# A minibinder against a peptidase S24/S26A/S26B/S26C domain

The target is a peptidase S24/S26A/S26B/S26C domain-containing protein from Aureimonas sp. Leaf324.

Target sequence: MVLIPLLDVQPSAGAGTIVEAEPVVGRVAFDAAWLRARSITPHAAKVLTARGDSMEPTIRSGDTLIIDTAIDQAVDNGIYVLVYGDALLVKRLRIKLDRTVVITSDNKDAGFEETVTPDQLDILRIAGRVMWYGRMI

Starting binder: QRRLFRPYAFKDGRLVPIELLARDDPDAYTDEDILDAARVFFETGDAELMRARAREIIREKRRRRQ

In silico complex, binder last:
């Protein structure tokens, strides 16, 4: 078994939701084999709670997210936690043939789409990849 | 600055509170204590047995401090 930090950070929330001094509010015991089967890096994994509806129907508000913070490069069609100032956002990344990265919300009613050209990829701040999501019951 | 840490166990897609109750002292238990209680849940699938173990752990630590 391994322990993974639970962060008091609500992705999709606006600026100022990150507690600067102490973001860790819990620990979660996992079966190490379960993490390994999903290719989650145990020492880099974090647990978060999703907020908002921008990734519906894929991720709903209140869902538990397991992120791998060792992953900082985009893979086509992956879901990522992105850093915008002091805020974390959960978005899908699409990689076009010209290597342009398109940042989208899965909720079509949200209408979010932003584009990062290959020569500006260093401004894209990836905090980690969402490796699992689900509702706590 | 003291941290209020809440321990959980994750099994079968569920995040289950362990309830290691140390109201005023976040240092009242260790990572090993969290894993001790969580092992009961992983082995039995019974969250209440895990919580009973957690209560026993806290009682044992209080006895040692007296």
């Amino acid at each position: 078994m391994v322990l993974i930090p639970l962060l008091d950070v609500q992705p999709s929330a606006g600026a100022g939701t990150i507690v600067e001094a102490e973001p860790v509010v819990g620990r979660v015991a996992f079966d190490a084999a379960w993490l390994r089967a999903r290719s989650i890096t145990p020492h880099a994994a974090k647990v978060l709670t999703a907020r908002g509806d921008s990734m519906e129907p894929t991720i709903r508000s209140g869902d538990t997210l397991i992120i791998d913070t060792a992953i900082d490069q985009a893979v086509d069609n992956g879901i990522y936690v992105l850093v915008y100032g002091d805020a974390l956002l959960v978005k899908r990344l699409r990689i076009k043939l010209d290597r342009t990265v398109v940042i989208t919300s899965d909720n079509k009613d949200a209408g979010f789409e932003e584009t990062v050209t290959p020569d500006q990829l260093d401004i894209l701040r990836i905090a980690g990849r969402v490796m699992w999501y689900g509702r706590m019951i | 600055q003291r941290r209020l840490f809440r321990p959980y166990a994750f099994k079968d897609g569920r995040l289950v509170p362990i309830e290691l109750l140390a109201r005023d002292d976040p240092d009242a238990y260790t990572d090993e204590d969290i894993l001790d209680a969580a092992r009961v849940f992983f082995e039995t699938g019974d969250a209440e047995l895990m919580r009973a173990r957690a209560r026993e752990i806290i009682r044992e630590k209080r006895r040692r401090r007296q």

All structures and effects on binding here are computed predictions, not measurements.

## The binder's strands and their surroundings

Step 1 makes the swaps G13A + L15F + L35H in the starting binder, and the modelled interface deteriorates sharply. Originally, loop residue G13 grazes target W132 and R135, L15 in the second strand rests on target V28 and M136, and L35 in the first helix covers target M1 and L3. The variant has no reliable placement. A more polar histidine may suit that greasy helix contact poorly, but the swaps cannot be judged separately.

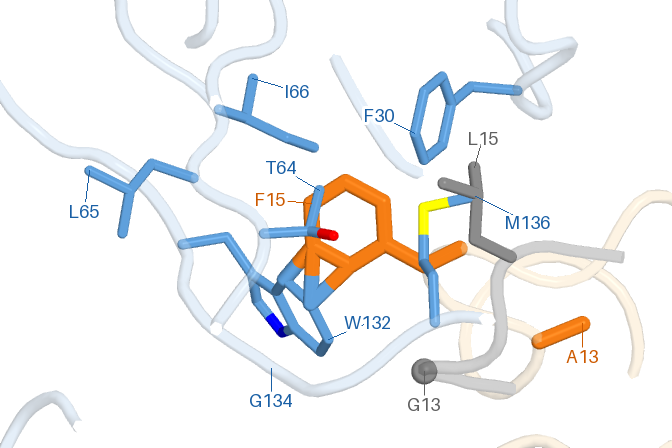
L15F and G13A near target T64, I66, W132 and M136, with old side chains gray, new ones orange and target residues blue. Here and below, any dashes link polar atoms that lie close in one sampled model; a bond that most other predictions lack is treated as absent in the text.

Step 2, R3Y + F10Y + R39A, ranks far worse than the start. Binder F10, in the first strand, lies against a hydrophobic patch of target F30, W34, I66 and W132. Tyrosine keeps the backbone hydrogen bond to target A29 but loses I66 and W132, perhaps because its hydroxyl fits badly there. Binder Y3 also gives up the arginine's salt bridge with target E22, and A39 hardly reaches target M1, on which R39 leaned.

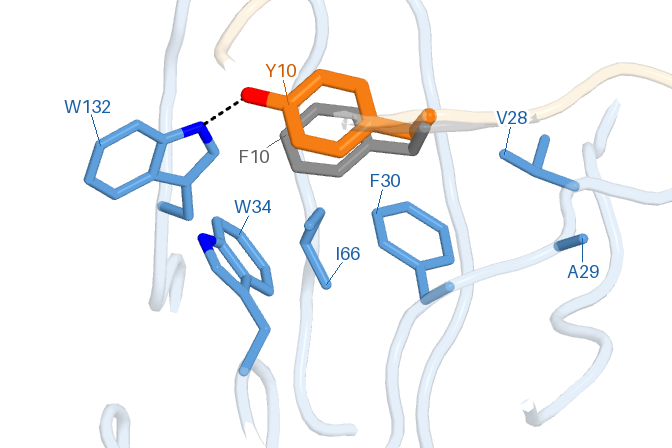
F10Y with target F30, W34, I66 and W132.

Step 3 tries L4W + F10M + G13M, and predicted affinity decreases steeply. No convincing complex forms. Binder L4 only brushes target V25, and G13 is similarly peripheral, so the variant adds bulk at the margins while removing a central aromatic ring. Either could be responsible.

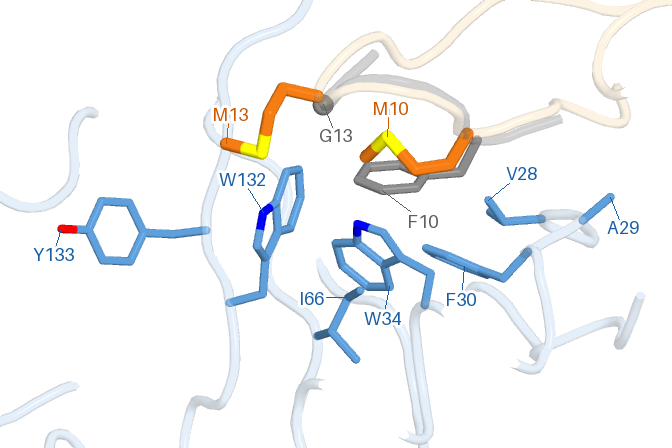
F10M and G13M beside target F30, W34, W132 and Y133.

In step 4, R3P + F5Y + F10M is predicted to be very harmful. Binder M10 reaches target F30 and W132 but not W34 or I66, suggesting that a flexible chain covers the patch less fully than a flat ring. The salt bridge to target E22 disappears with proline. In the first strand, binder F5 touches target V24 and R27, whereas Y5 lies along V24, V25 and G26.

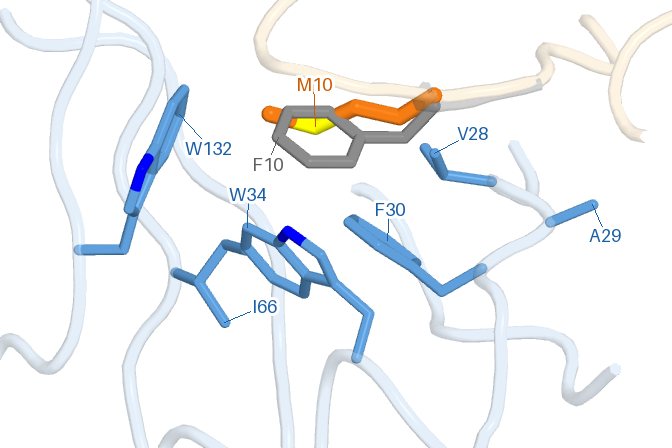
F10M against target F30, W34, I66 and W132.

Step 5 pairs R3M + F10L and is expected to reduce affinity greatly. The binder finds no dependable position on the target. Leucine is hydrophobic but smaller than phenylalanine, and methionine cannot pair with the charge on target E22. Greasiness alone may be insufficient at binder position 10, though the loss at position 3 clouds that reading.

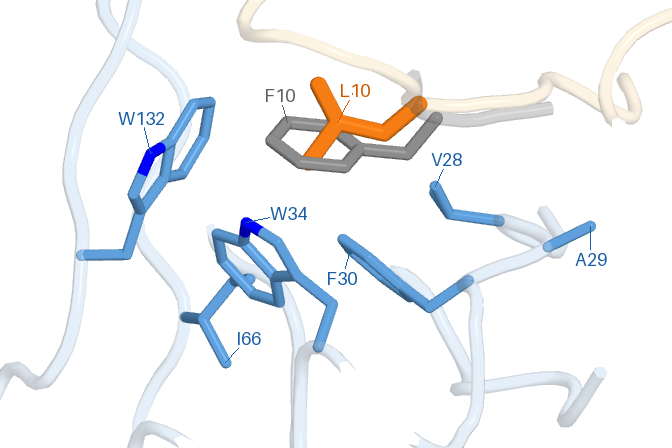
F10L with target A29, F30, W34, I66 and W132.

With F5Y + F10R + L35E in step 6, the design ranks much worse. Its placement is uncertain, so the new contacts are unknown. Charges replace the binder side chains that covered the target's F30 patch and its M1 and L3, and burying charges on such nonpolar surfaces is usually costly.

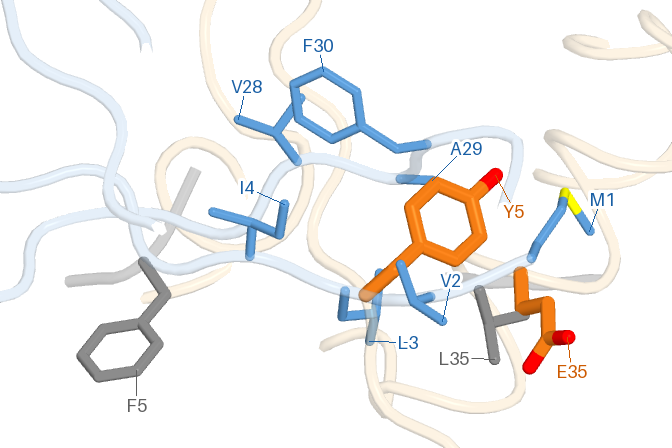
F5Y and L35E, laid onto the earlier design's pose, near target M1, L3, V28 and F30.

## The first helix and the neighbouring strands

Step 7 introduces R3S + Y8W + I34W, and the modelled interface deteriorates badly. Binder Y8 forms backbone hydrogen bonds with target R27 and A29 and leans on L6 and V28. Tryptophan preserves all of this and adds target M136. In the helix, however, binder I34 sits against target L3 and R27, while its bulkier replacement merely skims R27. That loss, or serine's loss of the bridge to target E22, may outweigh the added contact.

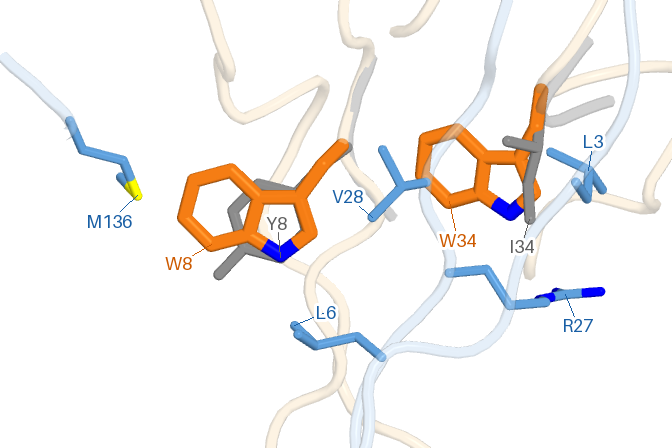
Y8W and I34W among target L3, L6, R27, V28 and M136.

Step 8, F5N + F10A + L15V, brings a large decrease in predicted affinity. Binder A10 retains its backbone bond but touches only F30 of the target's patch, and N5 lets go of target V24. Binder V15 leaves target V28 for T64, W132, R135 and M136, with new backbone bonds to R135 and I137. These gains apparently fail to compensate for the losses along the first strand.

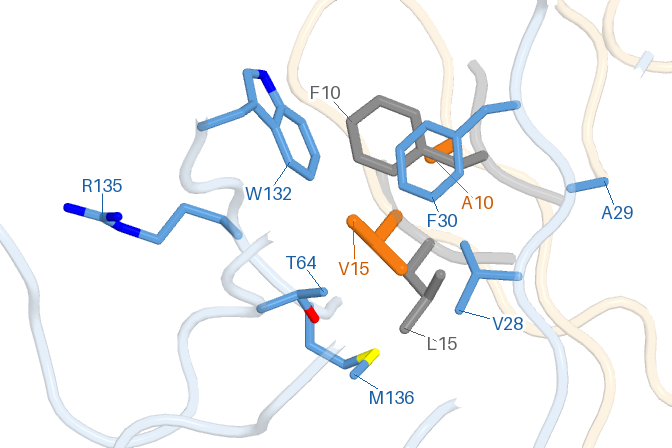
F10A and L15V with target F30, T64, W132, R135 and M136.

Step 9 changes the helix alone with D31Y + L35W, which is predicted to be strongly harmful. Binder D31 originally touches target L3 and forms a salt bridge with R27. Tyrosine cannot supply that charge, and tryptophan may crowd the space that L35 fills beside target M1 and L3. With no trustworthy placement for the variant, both explanations remain inferences.

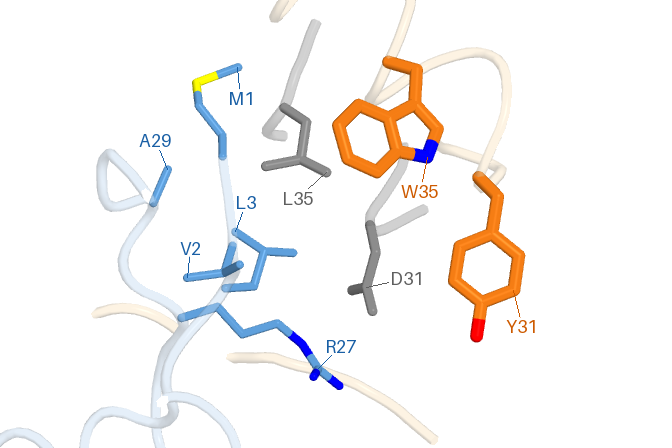
L35W and D31Y, laid onto the earlier design's pose, near target M1, L3 and R27.

In step 10, L15I + A38I ranks far below the running best, still the starting binder. Binder I15 trades target V28 for T64 and keeps M136. In the helix, I38 presses on target M1 and A29, which alanine scarcely reached. Meanwhile binder I34 loses target L3 and R27, and F10 loses target I66. The larger residue at 38 may wedge the helix away, although its effect is not isolated.

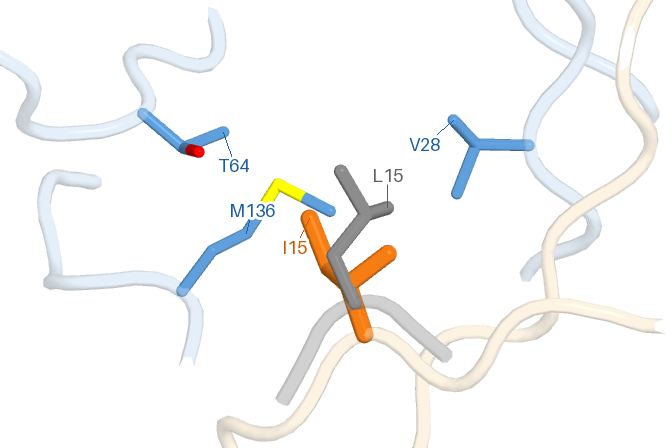
L15I beside target V28, T64 and M136.

## Along the paired strands

Step 11 combines Y8F + F10M and is expected to reduce affinity substantially. Backbone pairing survives at both positions. Binder F8 keeps target V28 and exchanges L6 for M136, while M10 touches target F30, W34 and W132 but again misses I66. Modest-looking changes in side-chain packing thus seem to matter even when the strands stay paired.

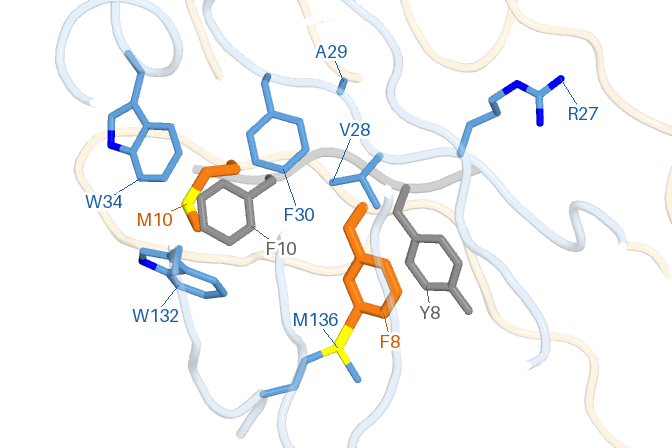
F10M and Y8F with target V28, F30, W34, W132 and M136.

Step 12 makes F5L + R6K + Y29L, and the modelled interface improves. Binder L5 keeps phenylalanine's contacts with target V24 and R27 and adds V25 and G26, perhaps because the smaller side chain settles closer to the target strand. Binder K6 makes the same backbone bonds to target V25 and R27 as arginine did. Loop position 29 of the binder has no consistent target contact before or after, so contacts cannot explain any part it plays. All three swaps carry forward as the running best.

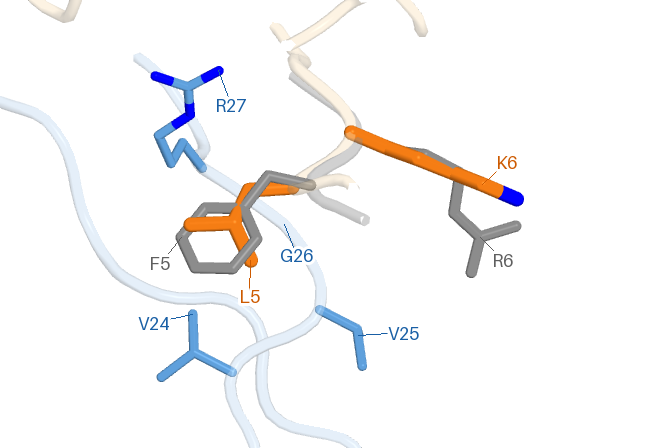
F5L and R6K along target V24, V25, G26 and R27.

Step 13 adds Y8W + F10Y + L35F to that design, and predicted affinity decreases drastically. No credible binding arrangement emerges. Each swap enlarges a binder side chain that already rests on the target: Y8 on L6 and V28, F10 on the F30 patch, and L35 on M1 and L3. Crowding is a plausible cause.

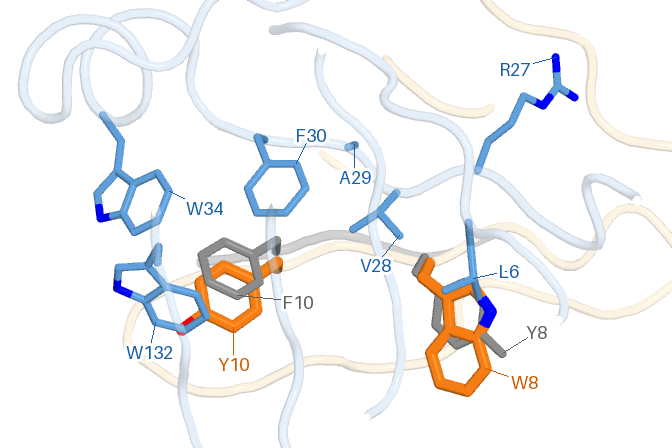
F10Y and Y8W near target L6, V28, F30, W34 and W132.

Step 14, Y8L + D31H + R39H, ranks far worse than the running best. The model cannot place this binder with confidence. The swaps remove the ring over target L6 and V28, the negative charge facing target R27, and the long side chain against target M1. Any of these losses could contribute.

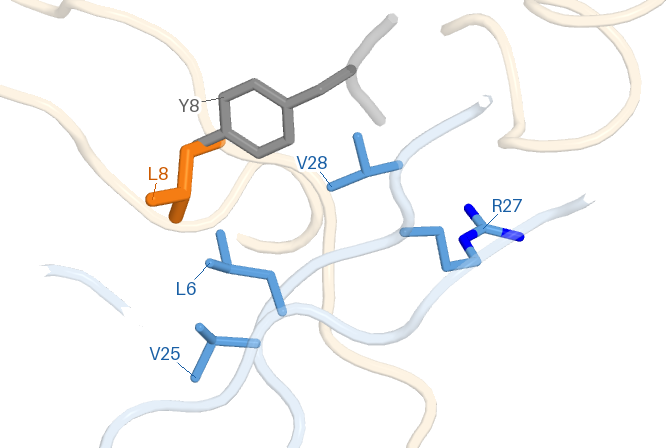
Y8L, laid onto the earlier design's pose, beside target L6, V25, R27 and V28.

For step 15, F10I + L15I + P26E, the modelled interface deteriorates severely. The complex is again poorly defined. Isoleucine branches near the backbone and may follow neither the reach of binder F10 into its patch nor that of L15 toward target V28. Binder P26 has no regular target contact, so any effect there is probably indirect.

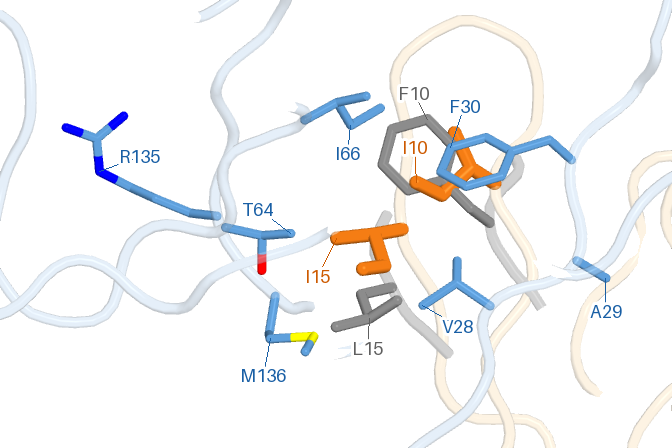
F10I and L15I with target V28, F30, T64, I66 and M136.

Step 16 applies K6E + P7L, and the pair is expected to enhance affinity. Binder E6 keeps the backbone bonds to target V25 and R27. Binder L7 now rests against target R27, which proline only grazed, while L5 loses target V24 and R27. Leucine generally suits a strand better than proline and can cover the nonpolar stem of an arginine. Glutamate may also be more welcome than lysine near that positive charge, though no salt bridge appears. The swaps are kept together, and neither can be credited alone.

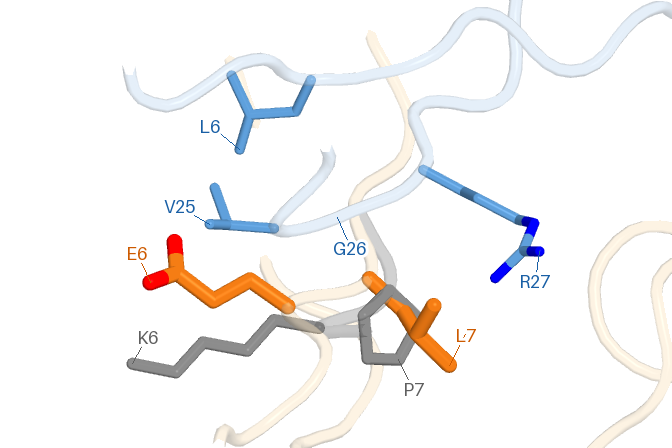
K6E and P7L beside target L6, V25, G26 and R27.

## The resulting complex

The best design comes from step 16 and carries F5L + R6K + Y29L + K6E + P7L, leaving glutamate at position 6. It ranks far better than the start, and its interface is predicted with confidence.

Final binder: QRRLLELYAFKDGRLVPIELLARDDPDALTDEDILDAARVFFETGDAELMRARAREIIREKRRRRQ

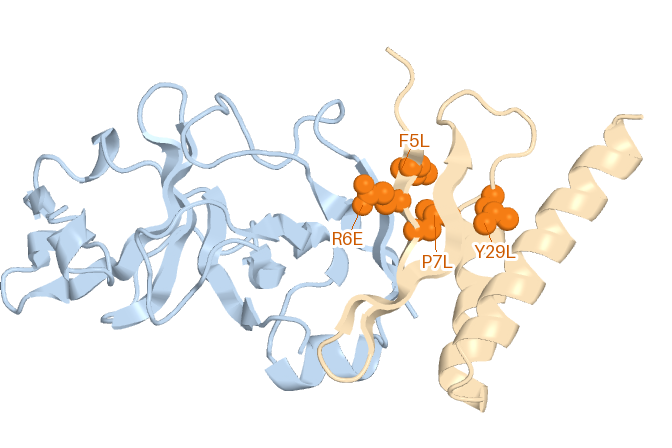
The whole final complex, with the target pale blue, the binder pale orange and side chains that differ from the start as orange spheres.

## What this target wants from a binder

The predictions favor a strand that pairs with target V25, R27 and A29 through the backbone of binder positions 6, 8 and 10. They favor phenylalanine at 10, covering target F30, W34, I66 and W132, along with tyrosine at 8 over target L6 and V28, and leucine at 15 against V28. Every variant replacing F10 ranks far worse, although each also carries other swaps.

On the binder's helix, the favored set is an acidic D31 facing target R27, aliphatic I34 and L35 against target L3, and a small A38. Binder L35, R39 and F42 cover target M1, with F42 also reaching target A29 and F30.

The room for predicted improvement lies mainly at binder positions 5 to 7, where the best design has leucine, glutamate and leucine along target V25 to R27. The predictions argue against charges on the hydrophobic contacts, extra bulk on the helix face, and gaining peripheral contacts at the expense of F10's packing.